Scientist: A loop proline sits at the heart of this site on a YbaB/EbfC family DNA-binding protein from Nocardia, with a tyrosine and a highly charged helix nearby. The binder is an antibody Fv.

The target sequence is MTEDLDRLAHRVAELNAAVGEVRGTSYSPDGSVHIEVDIYGAITRLRLNEFAMEHGPERFAELIIDCHDRAHAAAVIDARSAYESVRAQQDSRGIR

The starting design is VH: EVQLVQSGAEVKKPGESLKISCKGSGYDFTSSSIGWVRQMPGKGLEWMGMIVPENGNSYYSEKFKVQVTISADKSISTAYLQWSSLKASDTAMYYCARLDLKFGYAYTYWGQGTLVTVSS VL: DIVMTQTPLSLSVTPGQPASISCRSSQSLLTSFGRNALHWYLQKPGQSPQLLIYEASNRFSGVPDRFSGSGSGTDFTLKISRVEAEDVGVYYCMQSRQLPITFGQGTKVEIK

Modelled complex:
Amino acid sequence: MTEDLDRLAHRVAELNAAVGEVRGTSYSPDGSVHIEVDIYGAITRLRLNEFAMEHGPERFAELIIDCHDRAHAAAVIDARSAYESVRAQQDSRGIR
Amino acid sequence: EVQLVQSGAEVKKPGESLKISCKGSGYDFTSSSIGWVRQMPGKGLEWMGMIVPENGNSYYSEKFKVQVTISADKSISTAYLQWSSLKASDTAMYYCARLDLKFGYAYTYWGQGTLVTVSS
Amino acid sequence: DIVMTQTPLSLSVTPGQPASISCRSSQSLLTSFGRNALHWYLQKPGQSPQLLIYEASNRFSGVPDRFSGSGSGTDFTLKISRVEAEDVGVYYCMQSRQLPITFGQGTKVEIK
């Protein structure tokens, strides 16, 4: 009973650690914007060149949102892969 | 008027180094990125990579990232494409072009091209 | 990488007749703001490429209205309503949705 709860807690902790380390990255096509996010879409790095803003605030906002969407999509895909990898490894160890 | 003027044609031997240039004028050179495009004889266009002159960051396609160096000197509004050791397979036309957000990240202005011939 | 596939690779056209070139991408080129990051270029013999169409359907400055682009997402078409002698060359589609930027293989258009 207590041993089963300890194993479950350990498996959950391994999964959370693997998924929590994932970052997604994207660049605008001209290299003027670089966004890095975690799996929740929180920005962990943002780099801008001055010329990213030269086409007005509306185009700049589109550029940021598009770059963020792509970074987050990449993080979600990689997080799913990391989760599935650790899950398979846990299952192969024979202790459920 | 926006212009990209490239250095002249080069005839080289395998193993030699080479640095070709692309000079921008008629605009703020640091306000955009410059891409490099290869065209082998009788073949299509291949994107090699680009440089952001404002901060000196370069980006490469996987095929070219260990074969060439892309750089810029913003003080003279010039981008460079460079080989440390040329191969016969580097024989091609090389274009620089300016990427334009106003036109959906299309290449709107192209250099005239630099023909590089590498033969024994 | 986004793979760009053009068809046909070669096209022989009688002057005054229409021409149509297809470009297909391996991933959607449509942004969340409804912009297609797909562009068409013409490279005339001995010349640098020149921009014809940007964002799938917009003619660049100075491009004759016999050139038109259409499509969205993964399927795009360039049409020439009446081919003229000056239209000979190789046509390329290019995606700039994401890095690396990639081109189609090219479509050679000739007059017969």

Colleague: Every structure and outcome here is computed, and none is measured. Numbering is sequential along each chain, with no antibody scheme. Binder residues are marked heavy or light; the rest are the target's. Each mutant is built on and compared with the incumbent, the best design so far.

Scientist: What does heavy V52N do in CDR-H2?

Colleague: It is predicted to impair binding. The valine rests against Gly31 and Phe51, whereas the asparagine cannot be placed reliably. A polar amide probably suits this nonpolar patch less well.

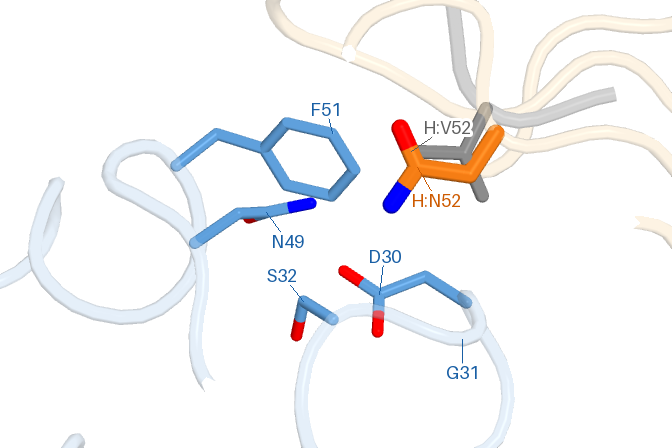
Heavy V52N is shown near target Gly31 and Phe51, with the old side chain gray, the new one orange and target residues blue. Here and below, any dashes link polar atoms that lie close in one sampled model; the discussion ignores those that don't recur across predictions.

Scientist: And heavy S31R, in CDR-H1?

Colleague: Predicted binding is about the same, so the start remains the incumbent. Serine only grazes Phe51 and Glu54; arginine lies against Phe51, without evident benefit.

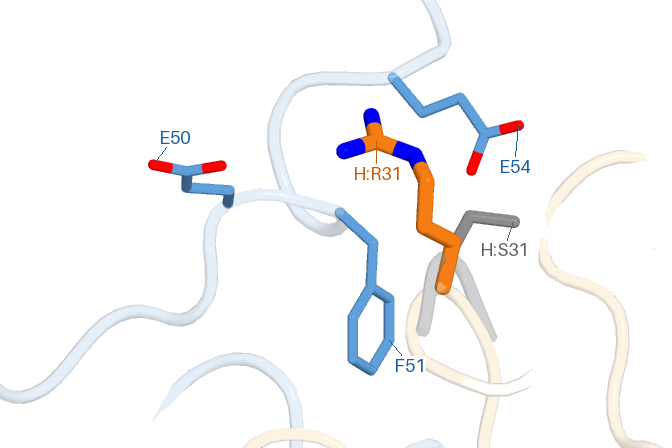
Heavy S31R is shown with target Glu50, Phe51 and Glu54.

Scientist: What about heavy N57F, in CDR-H2?

Colleague: This mutant is predicted to improve binding greatly and becomes the incumbent. Asparagine has no lasting contact, while phenylalanine meets Tyr27 and Gly31. A tyrosine ring and the open backbone of a glycine plausibly offer a good surface for a flat aromatic group.

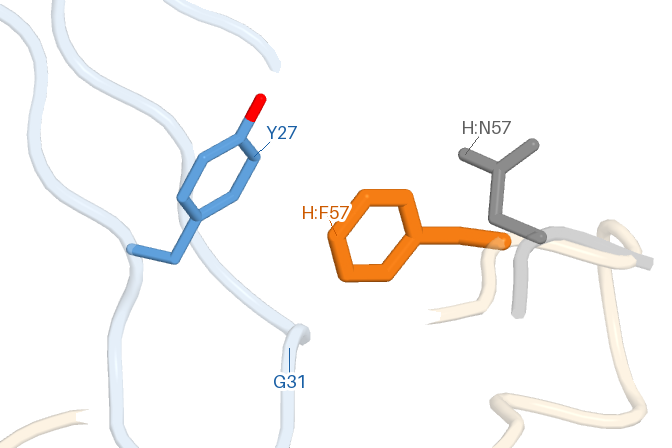
Heavy N57F is shown with target Tyr27 and Gly31.

Scientist: How does light F33D fare in CDR-L1?

Colleague: The prediction is impaired binding. Phenylalanine covers Glu62 and Ile65 on the helix. Aspartate forms a salt bridge with Arg59, and light Ser32 gains hydrogen bonds to Asp66, but leaving Ile65 and putting negative charge beside Glu62 apparently cost more.

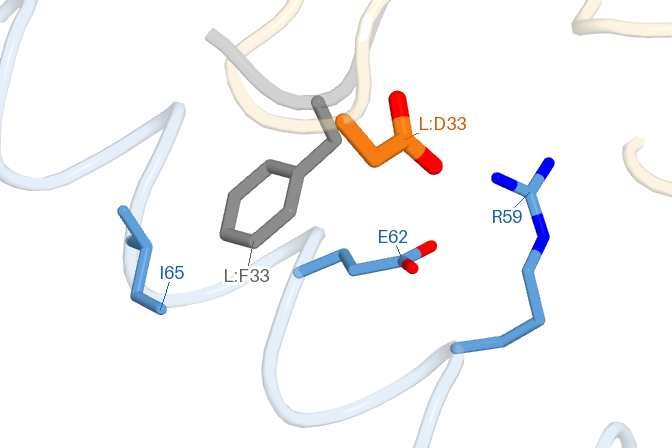
Light F33D is shown with target Arg59, Glu62 and Ile65.

Scientist: What happens with light S96Q, in CDR-L3?

Colleague: It is expected to impair binding. Glutamine presses on Pro29, which serine merely brushes, but heavy Leu99 loses its packing with Pro29 and heavy Leu101 with Arg59. The longer side chain may crowd CDR-H3 out of position.

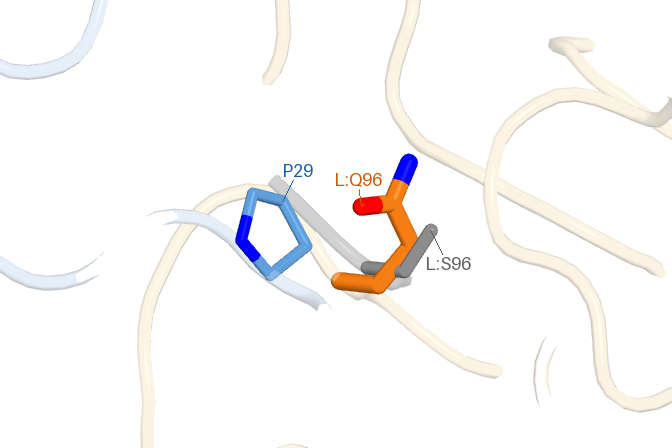
Light S96Q is shown with target Pro29.

Scientist: And light R35H, in CDR-L1?

Colleague: That edit is predicted to impair binding. Arginine lies along Arg59, despite their like charges, and makes a salt bridge to Glu62. Histidine, shorter and mostly neutral, hardly reaches Arg59 and loses the bridge, the likely cost.

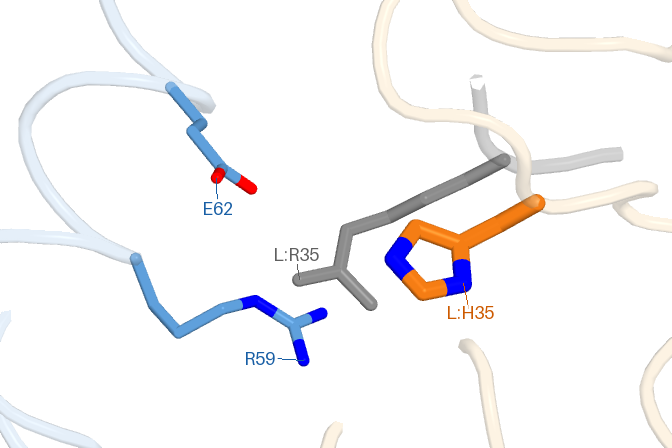
Light R35H is shown with target Arg59 and Glu62.

Scientist: Back in CDR-H1, what does heavy S31Y do?

Colleague: Modelled binding is impaired. Tyrosine turns serine's glancing contact with Phe51 into a fuller one, while heavy Glu54 stops packing against Asn49. The rigid ring may be awkward to accommodate here.

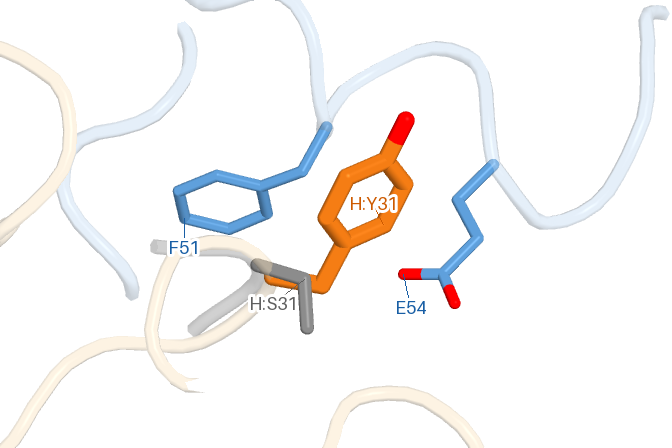
Heavy S31Y is shown with target Phe51 and Glu54.

Scientist: What about heavy F57D, in CDR-H2?

Colleague: It is predicted to impair binding, so phenylalanine stays. Aspartate trades the contacts with Tyr27 and Gly31 for a salt bridge to Arg47, which suggests that covering this patch is worth more than that charge pair.

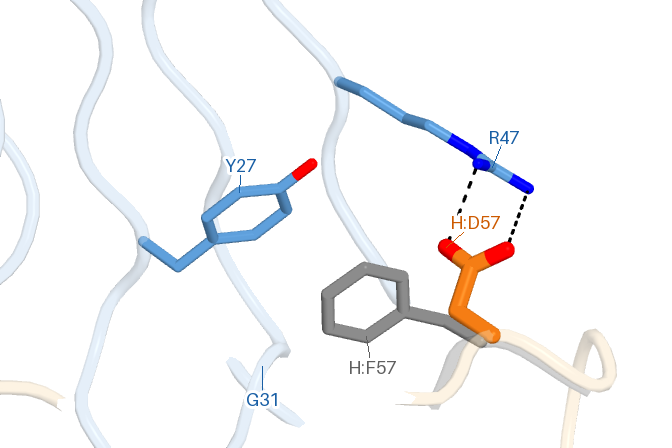
Heavy F57D is shown with target Tyr27, Gly31 and Arg47.

Scientist: How does light S96I fare in CDR-L3?

Colleague: A large impairment of binding is predicted. Like glutamine, isoleucine leans on Pro29 and costs the same two CDR-H3 contacts; heavy Ser33 also loses its packing with Asp30. With both a polar and a nonpolar replacement faring worse, size seems the problem, perhaps aggravated by branching near the backbone.

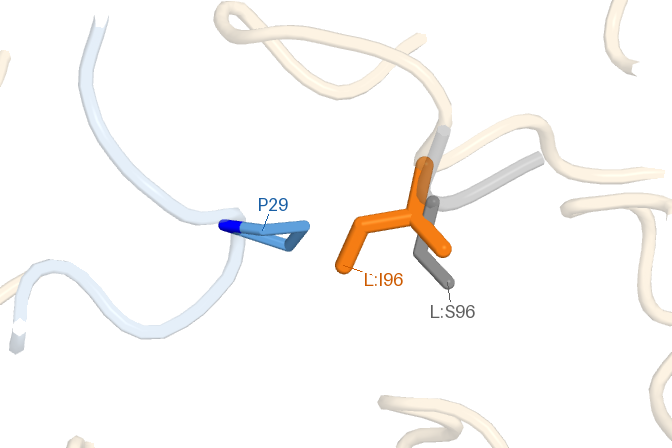
Light S96I is shown with target Pro29.

Scientist: And light F33W, in CDR-L1?

Colleague: This mutant is predicted to impair binding. Tryptophan spreads over Arg59, Glu62, Leu63 and Asp66 but abandons Ile65. Light Arg35 loses its Glu62 salt bridge, and both it and heavy Leu101 stop packing against Arg59. The larger ring seems to gain contacts at its neighbors' expense.

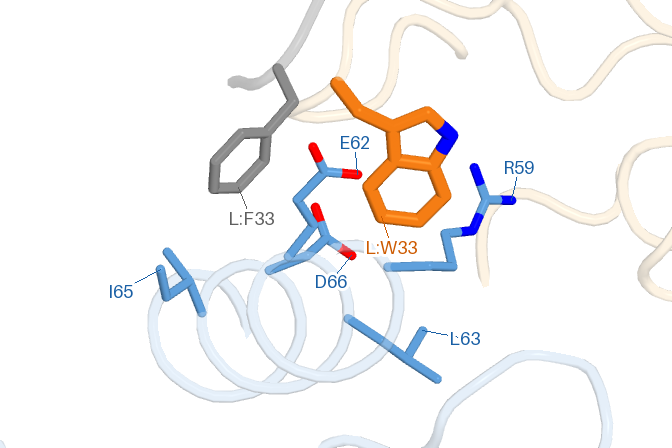
Light F33W is shown with target Arg59, Glu62, Leu63, Ile65 and Asp66.

Scientist: What does heavy S31M do in CDR-H1?

Colleague: It leaves predicted binding essentially unchanged, and serine stays. Methionine reaches further, onto Glu50, Phe51 and Glu54, while heavy Glu54 loses its packing with Asn49. Tyrosine causes that same loss, so the contacts don't explain why the two differ.

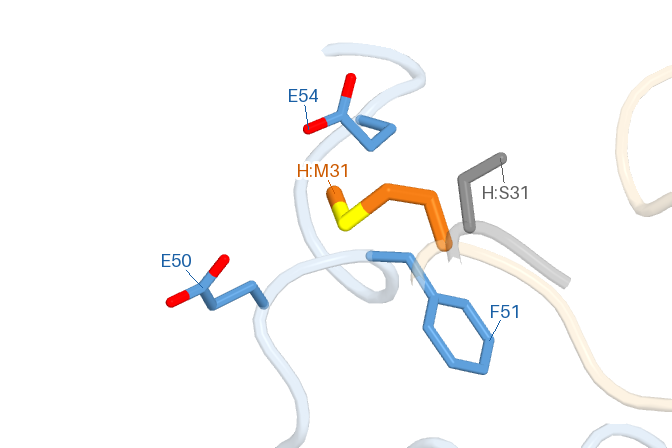
Heavy S31M is shown with target Glu50, Phe51 and Glu54.

Scientist: What happens with light E55R, in CDR-L2?

Colleague: It is predicted to impair binding severely. Glutamate sits just at the edge of Arg59, and arginine puts a like charge there. Light Ser32 gains hydrogen bonds to Asp66 and Asp69, but heavy Leu99 and heavy Leu101 lose their packing with Pro29 and Arg59, respectively. Repulsion is a likely cause, since charges interact even without close contact.

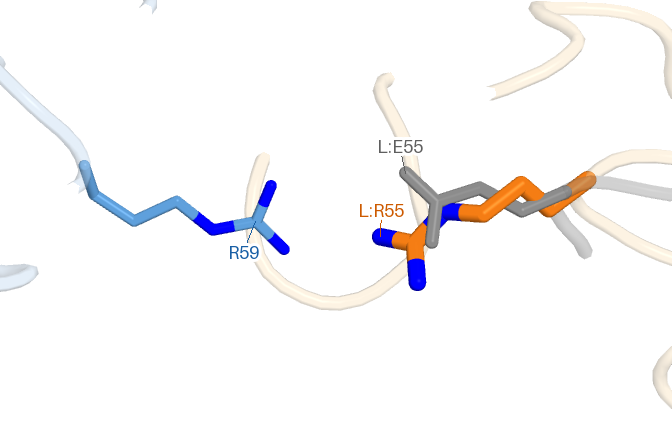
Light E55R is shown with target Arg59.

Scientist: And light R97W, in CDR-L3?

Colleague: Binding is predicted to improve, and the edit joins heavy N57F in the incumbent. Arginine has a salt bridge to Asp66 but lies against the positive Arg70. Tryptophan rests on Asp66 and has a backbone hydrogen bond with Arg70. Light Thr31 and light Ser32 also gain hydrogen bonds to Glu62 and Asp66, respectively. Relief of repulsion and a better seated CDR-L1 may both contribute.

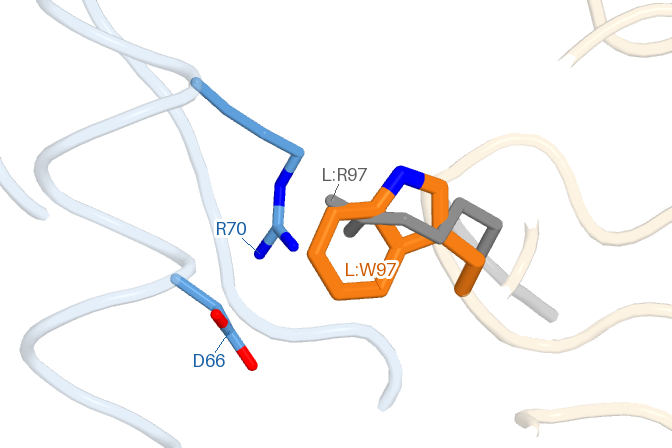
Light R97W is shown with target Asp66 and Arg70.

Scientist: How does heavy Y105W fare in CDR-H3?

Colleague: The edit is expected to impair binding. Either ring contacts Pro29, Asp30 and Leu63, but CDR-L1 rearranges. It gains contacts with Asp66 and Asp69, while light Thr31 lets go of Glu62 and light Ser32 loses its backbone hydrogen bond with Asp66. The extra bulk may shift how the antibody sits.

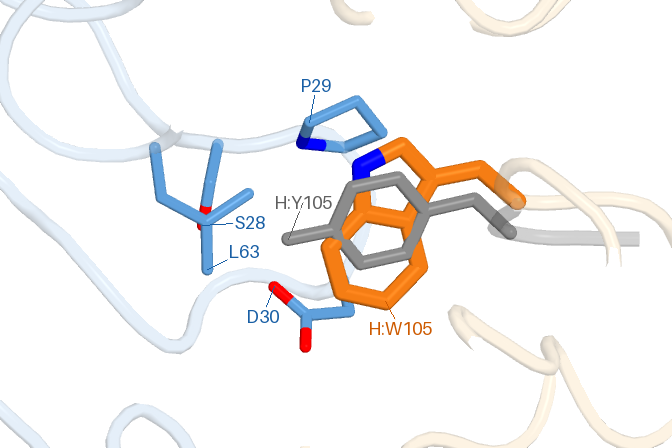
Heavy Y105W is shown with target Pro29, Asp30 and Leu63.

Scientist: What about heavy Y59L, in CDR-H2?

Colleague: Little change in binding is predicted, so the incumbent stands. Leucine contacts Tyr27 as tyrosine does, suggesting that this position needs no aromatic ring.

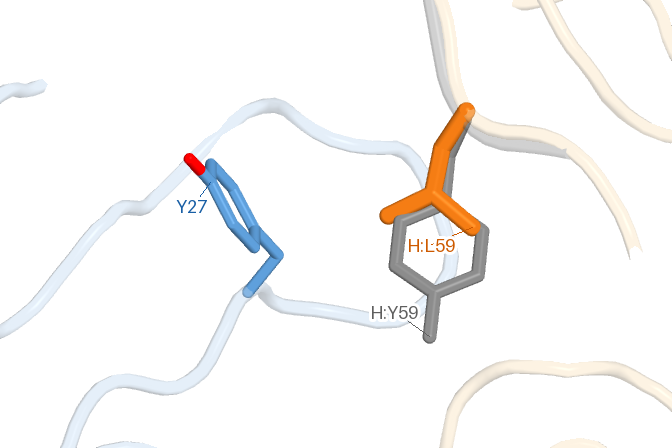
Heavy Y59L is shown with target Tyr27.

Scientist: What does light L99T do in CDR-L3?

Colleague: Predicted binding is greatly impaired. Both side chains touch Pro29, and heavy Met50 gains contacts with Pro29 and Gly31, but light Thr31 loses Glu62 and light Phe33 loses Glu58. The smaller, more polar threonine probably covers the proline less well and unsettles the fit along the helix.

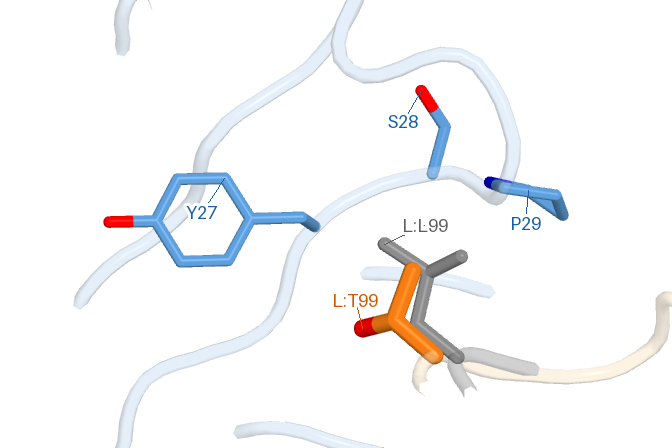
Light L99T is shown with target Tyr27, Ser28 and Pro29.

Scientist: And heavy L101N, in CDR-H3?

Colleague: Computed binding holds about level, and leucine stays. Asparagine keeps the contact with His55 and adds a hydrogen bond to it, which may only repay the cost of taking an amide out of water.

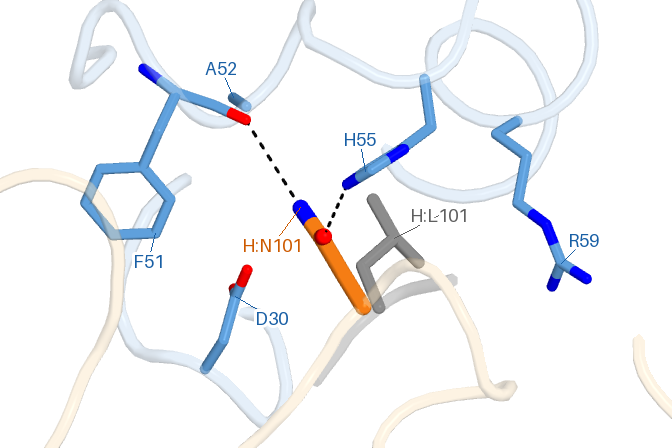
Heavy L101N is shown with target Ala52, His55 and Arg59.

Scientist: How does heavy Y105N fare in the same loop?

Colleague: It is predicted to improve binding and gives a new incumbent. Asparagine only skims Pro29, Asp30 and Leu63, where tyrosine sits firmly, and heavy Ser33 loses its hold on Asp30. Heavy Asp28 also nears the like-charged Glu54. However, heavy Leu101 gains contact with Ala52 and a backbone hydrogen bond with Arg59. Given tryptophan's result, less bulk may let CDR-H3 settle, though the contacts explain this only partly.

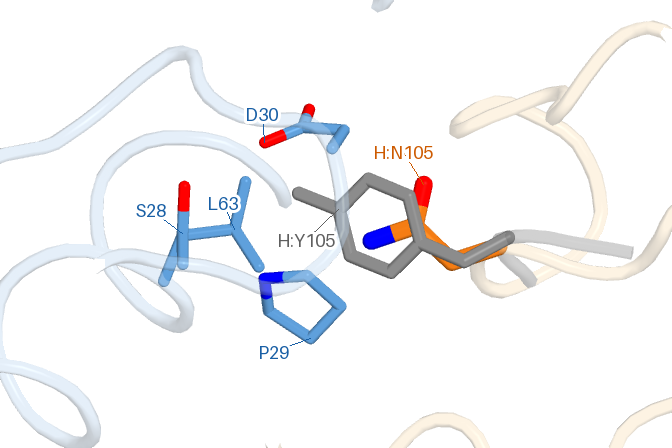
Heavy Y105N is shown with target Pro29, Asp30 and Leu63.

Scientist: Which design is best overall?

Colleague: The one carrying heavy N57F/Y105N and light R97W. It is predicted to bind far better than the start, with a confidently modelled interface.

Its sequence is VH: EVQLVQSGAEVKKPGESLKISCKGSGYDFTSSSIGWVRQMPGKGLEWMGMIVPENGFSYYSEKFKVQVTISADKSISTAYLQWSSLKASDTAMYYCARLDLKFGNAYTYWGQGTLVTVSS VL: DIVMTQTPLSLSVTPGQPASISCRSSQSLLTSFGRNALHWYLQKPGQSPQLLIYEASNRFSGVPDRFSGSGSGTDFTLKISRVEAEDVGVYYCMQSWQLPITFGQGTKVEIK

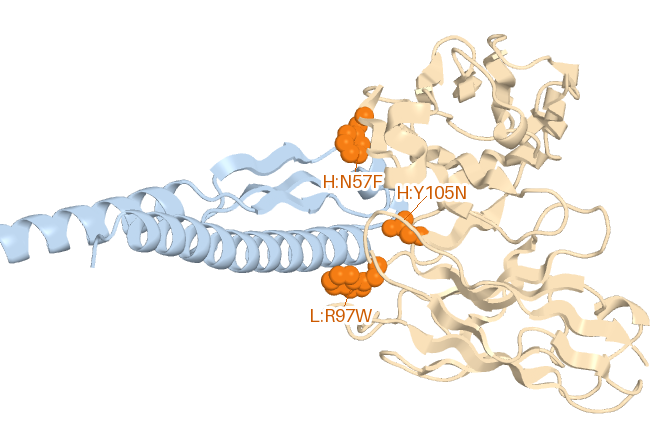
The final complex is shown with the target pale blue, the binder pale orange, and the side chains of heavy N57F/Y105N and light R97W as orange spheres.

Scientist: So what does this target want from a binder?

Colleague: The predictions favor nonpolar cover from Tyr27 to Gly31: an aromatic ring at heavy 57, valine at heavy 52, tyrosine or leucine at heavy 59, and leucine at light 99 against Pro29. Along the helix, they favor phenylalanine at light 33 for Ile65, tryptophan over arginine at light 97 beside Arg70, and matched charges, with light Arg35 facing Glu62 and light Glu55 facing Arg59. Heavy 101, by His55, accepts leucine or asparagine in the one setting compared.

They also favor modest side chains near Pro29, serine at light 96 and asparagine at heavy 105, and show no gain from enlarging heavy Ser31. They disfavor crowding that proline, putting positive charge at light 55, and giving up well-fitted nonpolar contacts, even in return for a salt bridge.